# Mutating an antibody Fv against Omp10

The target was the outer membrane lipoprotein Omp10 from Rhizobiaceae.

Target sequence: MKIKTSILLLATAAALSACQSSPGPRPLPTIASAPTVDGTWSDPNGLISTFSAGKFDTRTTDGSNAILASGTYVTQPNGVVEISLFSNLKKTTSRVNCRLAGTSQLNCTADSGTQFSLARRG

Starting Fv, numbered sequentially along each chain: VH: QITLKESGPTLVKPTQTLTLTCTFSGFGPITNDAPYSWIRQPPGKALEWLASINTSDTKHNNPSLKSRLTVTKDTSKNQVVLTMTNMDPVDTATYYCARITYVLIFLSGFKIWGQGTLVTVSS VL: DIQMTQSPSSLSTSVGDRVTITCRASQDIDNDLAWYQQKPGKAPKLLIYAASIRLSGVASRFSGSGSGTDFTFTISSLQPEDVATYFCQQDYRIPWTFGQGTKLEIK

In silico complex, binder last:
């Protein structure tokens, strides 16, 4: 089934307040809180997705390390992770909204309505 | 690991209704709406997609058979059920339950298949 | 309906040979094409999706290429365990359709 839905579910929240954490040589103390999306995630097809510092990519694990998708993400105050995803397969950009389920599962819905999940690696 | 298993009668008489059940097991708590599908293969012939249903109860039937096919699911039993009416000897085939997966937001072919069940339609 | 036409319908060749199978779609399907291997009495096994992406765990001798209407599946060096029937399948538009298959044998 090929789902082609042009539903833009969320506008990108522009977090334009200066996201300057001023990292001196010592990291700022943080309150231990809910886990974040940052890290490495796998999907049922064996692809690896990496979230770091507002940047996202998905790569093959067949030895080529080809980038299948890349983009950016922002975590909203309500816990929704908004991803702007560019597909190297389709040469198109899509919006994907994800939410953590516990610490090890990420549940995602694309603007097309397609739903998928990632599992934390490792 | 995820597994799919087809069950139902292996012999059906012409004009009868076939009911096949696909039971899925071994899934972890991964949630996605990738559809479960019924696909058949007559002996020595090409595969033919019949019908699909996803977790959101969206259904699609092959238009060439649409009036004969009903696909339903019972998520509490991890089952997908195909009903096919007015069976004919040309419907003799191995019937598979299969599932596609997503590559991010795109479909990726049928990665997961049951072993198949041969259904023979004859007097 | 999108028709998928494979060529050749059968092929007999030697261990170590390069095998090329083609698949033509009756209309542009972008890169929404999969390749399957099927051995007698078994369900199909997905090898390649999105025309060219090898599924994890599939041997590197298998590859795919193409977009639009013309697609190619290649086994770079045929092995004895590769004796099977190979199918292409489009997943661009319902109804999803399969090629008629290419039966590969070793002479």
């Amino acid at each position: 089934m090929k789902i082609k839905t042009s539903i833009l579910l969320l506008a990108t929240a522009a977090a334009l307040s200066a996201c300057q954490s001023s990292p001196g040589p010592r990291p700022l103390p943080t309150i231990a809180s809910a886990p974040t999306v940052d890290g490495t995630w796998s999907d049922p097809n064996g692809l690896i997705s990496t979230f770091s510092a507002g940047k996202f990519d998905t790569r093959t694990t067949d030895g080529s390390n080809a980038i299948l998708a890349s983009g950016t993400y922002v975590t909203q105050p309500n816990g929704v992770v908004e991803i702007s995803l560019f597909s190297n397969l389709k040469k198109t950009t899509s919006r994907v909204n994800c939410r953590l389920a516990g610490t090890s599962q990420l549940n995602c819905t694309a603007d097309s309505g397609t739903q998928f999940s990632l599992a934390r690696r490792g | 690991q995820i597994t799919l298993k087809e069950s139902g009668p292996t012999l059906v008489k012409p004009t009868q209704t076939l009911t096949l059940t696909c039971t899925f097991s071994g899934f972890g708590p991964i949630t996605n709406d990738a559809p479960y599908s019924w696909i058949r293969q007559p002996p020595g012939k090409a595969l033919e997609w019949l019908a699909s249903i996803n977790t959101s109860d969206t259904k699609h039937n092959n238009p060439s058979l649409k009036s004969r096919l009903t696909v339903t699911k019972d998520t509490s039993k991890n089952q997908v059920v195909l009903t096919m009416t007015n069976m004919d000897p040309v419907d003799t085939a191995t019937y598979y339950c299969a599932r596609i997966t997503y590559v991010l937001i795109f479909l990726s072919g049928f990665k997961i298949w049951g072993q198949g069940t041969l259904v023979t339609v004859s007097s | 309906d999108i028709q998928m036409t494979q060529s050749p319908s059968s092929l007999s060749t030697s261990v170590g040979d390069r095998v090329t199978i083609t698949c033509r779609a009756s209309q542009d399907i972008d890169n929404d094409l999969a390749w399957y291997q099927q051995k007698p009495g078994k369900a199909p096994k997905l090898l390649i999706y999105a025309a060219s992406i090898r599924l994890s765990g599939v041997a590197s001798r298998f590859s795919g290429s193409g977009s639009g209407t013309d697609f190619t599946f290649t086994i770079s060096s045929l092995q004895p365990e590769d004796v099977a029937t190979y199918f292409c399948q489009q997943d661009y538009r319902i109804p999803w359709t399969f090629g008629q298959g290419t039966k590969l044998e070793i002479k």

All structures and effects on binding were computational predictions, not measurements.

## Mutant 1

With VH Val103Pro and Ile105Pro, predicted affinity fell sharply from the baseline, the starting Fv. In CDR-H3, Val103 had rested against target Leu47, and Ile105 against target Ala110 and Phe116. The mutant could not be placed reliably. Proline restricts the backbone, so two so close together may have distorted the loop that presented these hydrophobic side chains.

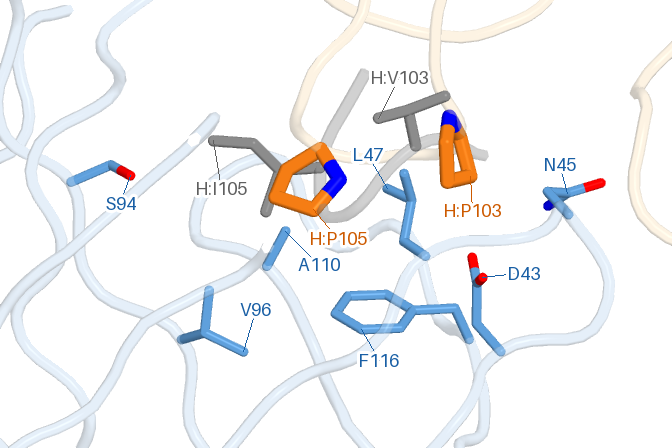
VH Val103Pro and Ile105Pro, old side chains gray and new ones orange, with target residues including Leu47, Ala110 and Phe116 in blue. Here and below, any dashes link polar atoms that lie close in one sampled model; the discussion ignores those that don't recur across predictions.

## Mutant 2

VH Tyr102Lys, Leu104Trp and Phe106Ile together lowered predicted affinity. In the baseline, Tyr102 lay against target Thr114, Leu104 against target Thr58, and Phe106 against target Ser87 and Lys90. No dependable binding mode emerged. Losing two aromatic rings from CDR-H3 may have mattered, but the three effects could not be separated.

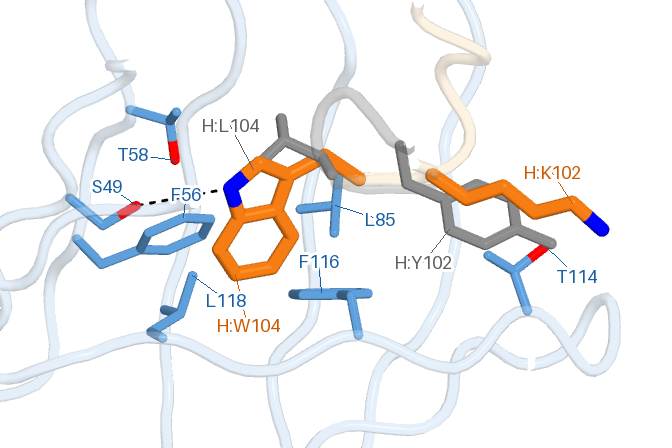
VH Tyr102Lys and Leu104Trp with target Phe56, Thr58, Thr114 and Phe116.

## Mutant 3

Combining VH Ile105Leu with VL Arg54Asn and Tyr92Ile left predicted affinity about level, and the baseline stayed. Leu105 kept target Ala110 and Phe116 and added Val96, suggesting that this hydrophobic patch accepted either isomer. Both VL positions had made only marginal contact. Elsewhere, VH Leu104 gained packing, while VL Asp30 lost its salt bridge to target Lys90.

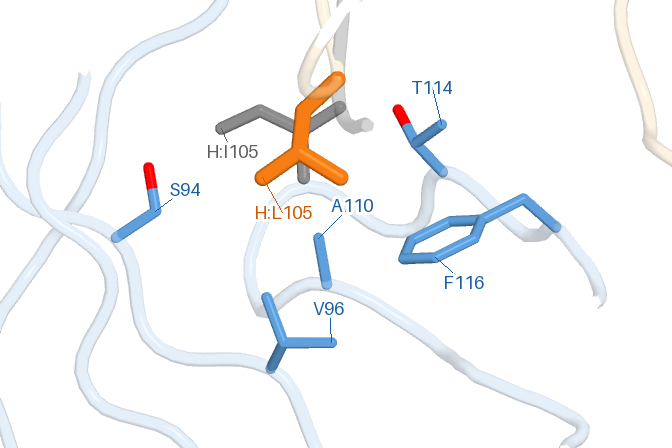
VH Ile105Leu with target Val96, Ala110 and Phe116.

## Mutant 4

VH Asn32Ser and Leu104Trp, with VL Ile94Tyr, raised predicted affinity, and all three entered the baseline. Leu104 had leaned on target Thr58. Trp104 hydrogen-bonded to that threonine and reached a hydrophobic pocket on the target's strands: Phe51, Phe56, Ile83, Leu85, Val96, Phe116 and Leu118. An indole suits such a site, offering a broad nonpolar face and one hydrogen-bond donor.

VH Ser32 remained peripheral and VL Tyr94 made no lasting contact, although VH Ile30 and Thr31 gained contacts with target Ser117. Tryptophan was the likeliest contributor, but it was not tested alone and had not been enough in mutant 2.

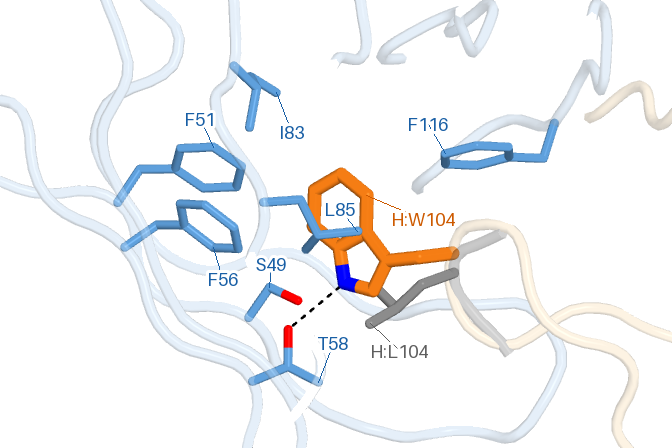
VH Leu104Trp with target Phe51, Phe56, Thr58, Ile83 and Leu85.

## Mutant 5

VL Asn31Ile and Arg54Tyr brought a steep fall in predicted affinity. Asn31 had hydrogen-bonded to target Lys90 and the backbone of Leu89, whereas isoleucine could only lie against them. Tyr54 settled onto target Asp62, which arginine had merely grazed. The added packing apparently did not make up for the hydrogen bonds and other contacts lost.

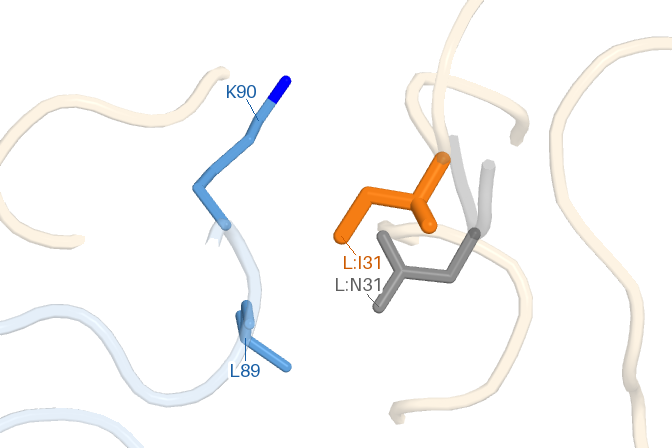
VL Asn31Ile with target Leu89 and Lys90.

## Mutant 6

After VH Asp33Ser, VH Phe106Ile and VL Leu55Gln, predicted affinity fell. Ser33 still hydrogen-bonded to target Gln115, but without the backbone-to-backbone pairing. Ile106 touched target Leu89 in place of Ser87 and Lys90, perhaps lacking the ring's reach along the lysine chain. Gln55 gave up leucine's contact with target Asn45. Any of these could have contributed.

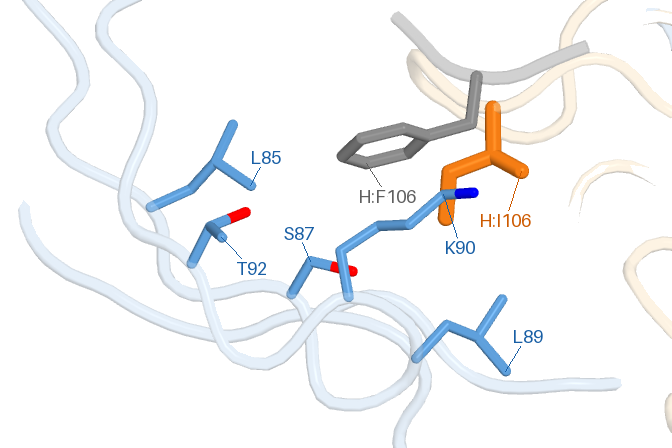
VH Phe106Ile with target Ser87, Leu89 and Lys90.

## Mutant 7

VH Ser32Asn, Trp104Phe and Gly109Asp sent predicted affinity far below the baseline, leaving no trustworthy pose. Position 32 reverted to its starting residue, and position 104 lost bulk and its donor to target Thr58. Gly109 had no stable target contact, but a charged, less flexible replacement might have disturbed CDR-H3.

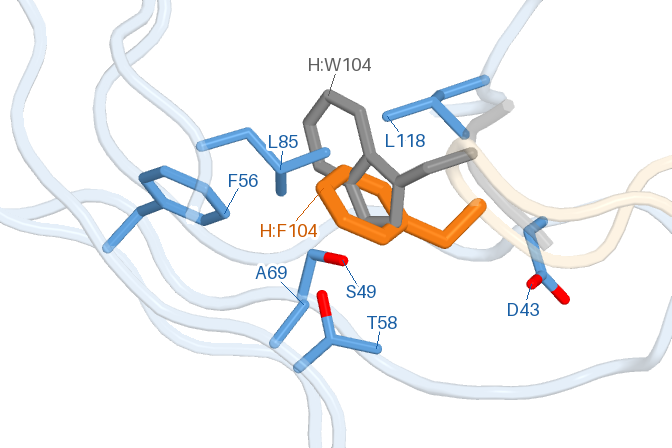
VH Trp104Phe, overlaid on the baseline pose, with target Phe56, Thr58 and Leu85.

## Mutant 8

For VH Trp104Phe with VL Asn31Val and Tyr49Asn, predicted affinity was essentially unchanged, and the baseline was kept. Phe104 met target Phe56, Thr58, Ala69 and Leu85, covering less of the pocket. Val31 traded hydrogen bonds for packing against target Leu89. Framework Asn49 gained a hydrogen bond to target Asn45, while VH Thr101 and Ser108 lost theirs.

New contacts from VH Tyr102 and Ile105 to target Phe116 may have compensated. In this combination, neither VH Trp104 nor VL Asn31 was indispensable.

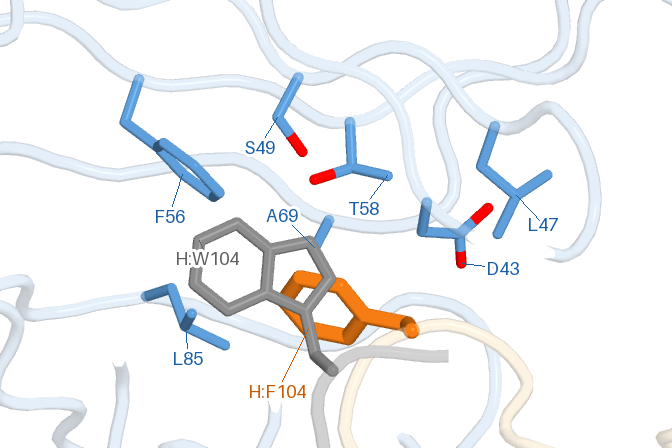
VH Trp104Phe with target Phe56, Thr58, Ala69 and Leu85.

## Mutant 9

VH Ile30Ser and Asp33Ile, plus VL Leu55Gln, cut predicted affinity severely. In CDR-H1, Ile30 had covered target Ser117 and Ala119, and Asp33 had paired its backbone with target Gln115. VL Leu55 had touched target Asn45. The modelled complex was too uncertain to interpret, so a loosened hold on that target strand remained a conjecture.

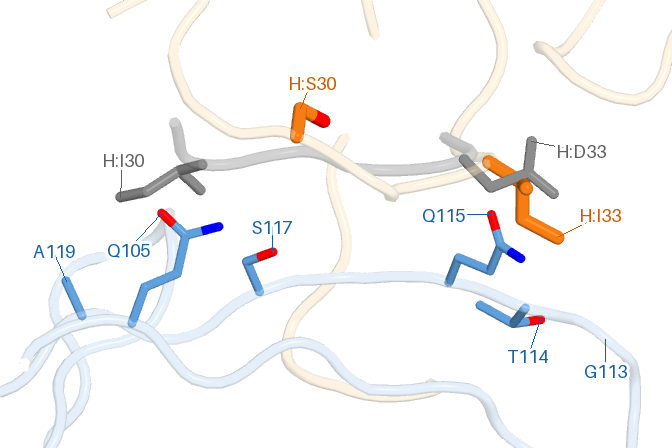
VH Ile30Ser and Asp33Ile, overlaid on the baseline pose, with target Gln115, Ser117 and Ala119.

## Mutant 10

With VL Leu55Gln and Asp91Ser, predicted affinity rose, and both were carried into the baseline. Gln55 only brushed target Asn45, where leucine had packed, and position 91 in CDR-L3 had no persistent contact before or after. These contacts did not explain the gain. The effect may have been indirect, since VH Tyr102 recovered its backbone hydrogen bond to target Asn45, lost in mutant 4.

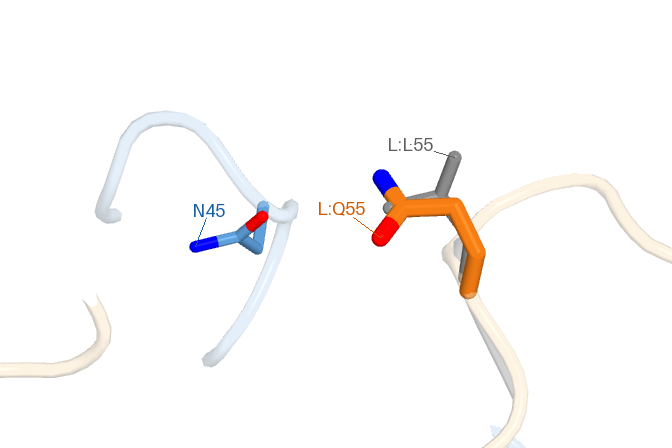
VL Leu55Gln with target Asn45.

## Mutant 11

VH Trp104Phe with VL Arg54Asn and Ser56Gln produced a large drop in predicted affinity. Phe104 lost target Phe51, Ile83 and Leu118, along with the Thr58 hydrogen bond. In this baseline, Arg54 held target Asp62 through a salt bridge and a hydrogen bond to its backbone; the shorter, neutral asparagine scarcely reached it. Gln56 stayed peripheral.

Because Phe104 had been tolerated in mutant 8, the lost charge pair was a plausible cause. Arg54Asn had been tolerated in mutant 3, when there was no such bridge to break.

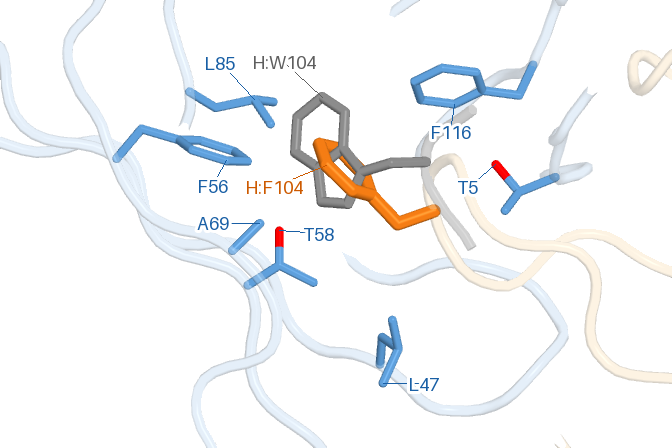
VH Trp104Phe with target Phe56, Thr58, Leu85 and Phe116.

## Mutant 12

On introducing VH Thr101Asn, Trp104Tyr and Phe106Arg, predicted affinity plunged, and no credible pose remained. Thr101 had hydrogen-bonded to target Asn45. Tyr104 might have pushed a hydroxyl into the nonpolar pocket, and Arg106 might have been repelled by target Lys90, but neither explanation could be checked.

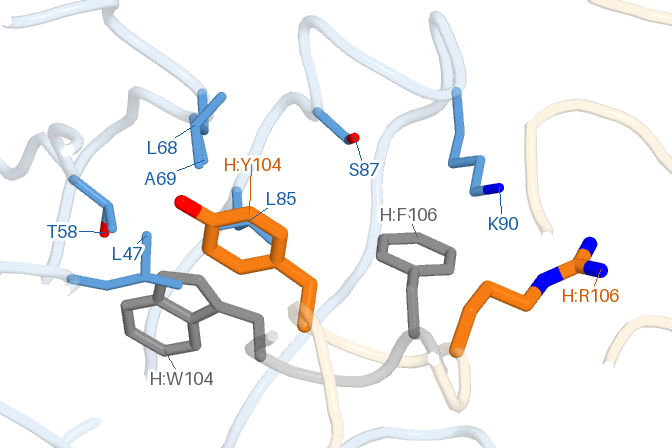
VH Trp104Tyr and Phe106Arg with target Thr58, Leu85, Ser87 and Lys90.

## Mutant 13

VH Asp33Tyr and Trp104Gln, alongside VL Ser56Asp, greatly reduced predicted affinity. Gln104 kept a hydrogen bond to target Thr58 but lost the hydrophobic pocket contacts. Tyr33 lay against target Gln115 without aspartate's hydrogen bonds, and Asp56 touched target Gly46. The vacated pocket and weaker strand pairing probably both mattered.

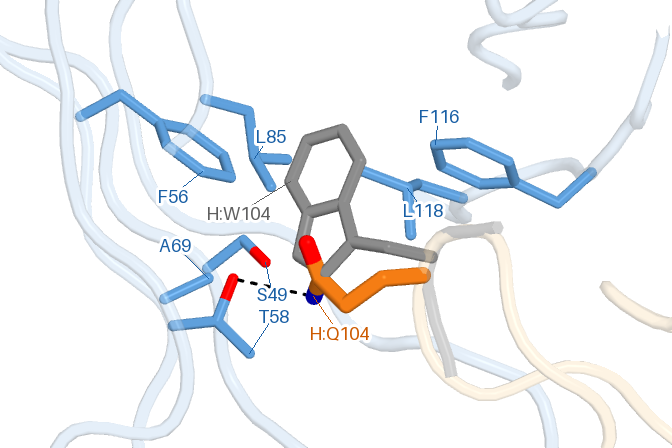
VH Trp104Gln with target Phe56, Thr58, Leu85 and Leu118.

## Mutant 14

With VH Tyr102Phe and VL Tyr49Asn, predicted affinity fell a long way. Tyr102 had contacted target Thr114 and, through its backbone, target Asn45, against which Tyr49 also packed. The mutations removed a hydroxyl and a ring, respectively. Without a reliable pose, the cause was unresolved, especially as Tyr49Asn had been tolerated in mutant 8.

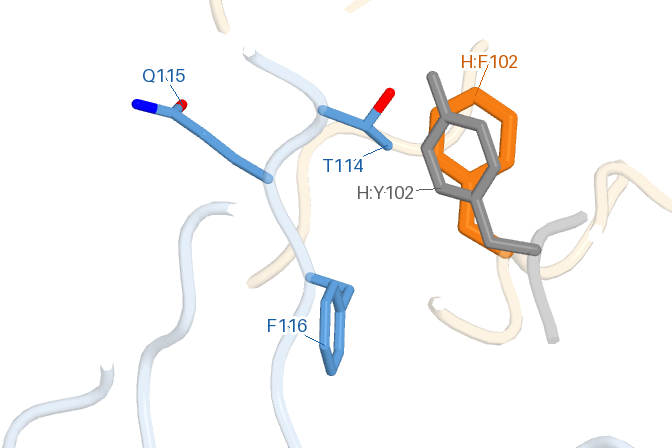
VH Tyr102Phe with target Thr114, Gln115 and Phe116.

## The final design and the target's preferences

Mutant 10 was the best design, carrying VH Asn32Ser and Leu104Trp and VL Leu55Gln, Asp91Ser and Ile94Tyr. Its predicted affinity was far above the starting Fv's, and its interface was modelled with moderate confidence.

Final Fv: VH: QITLKESGPTLVKPTQTLTLTCTFSGFGPITSDAPYSWIRQPPGKALEWLASINTSDTKHNNPSLKSRLTVTKDTSKNQVVLTMTNMDPVDTATYYCARITYVWIFLSGFKIWGQGTLVTVSS VL: DIQMTQSPSSLSTSVGDRVTITCRASQDIDNDLAWYQQKPGKAPKLLIYAASIRQSGVASRFSGSGSGTDFTFTISSLQPEDVATYFCQQSYRYPWTFGQGTKLEIK

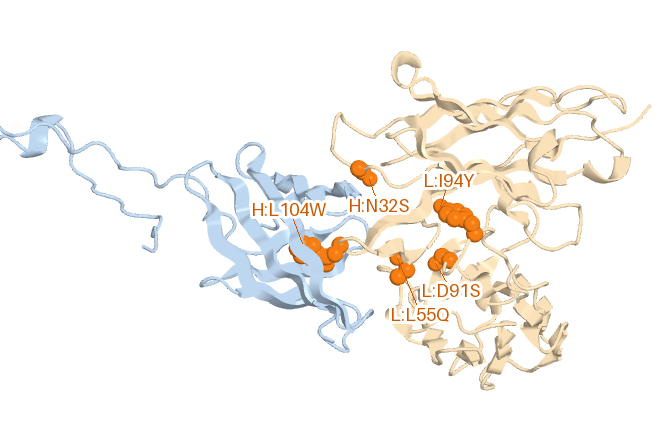
The final complex, with Omp10 pale blue, the Fv pale orange and mutated side chains as orange spheres.

The predictions favored a large aromatic at VH 104, preferably tryptophan, which filled the target's hydrophobic pocket and hydrogen-bonded to Thr58. Around it, they favored aliphatic residues at VH 103 and 105 against target Leu47 and Ala110, and phenylalanine at VH 106 against target Ser87 and Lys90.

The favored rim was largely polar. VH Thr31 and Asp33 hydrogen-bonded to target Ser117 and Gln115, and VH Thr101 and the Tyr102 backbone to target Asn45. VL Asp30, Asn31 and Asp32 surrounded target Lys90, VL Arg54 paired with target Asp62, and VL Ala50 and Ile53 covered target Leu89.

The predictions disfavored combinations that put prolines or new charges into CDR-H3, placed tyrosine or glutamine at VH 104, replaced VH Asp33, Tyr102 or Phe106, or broke the VL Arg54 salt bridge. Every mutant carried several mutations, so these preferences remained inferences that could depend on the surrounding sequence.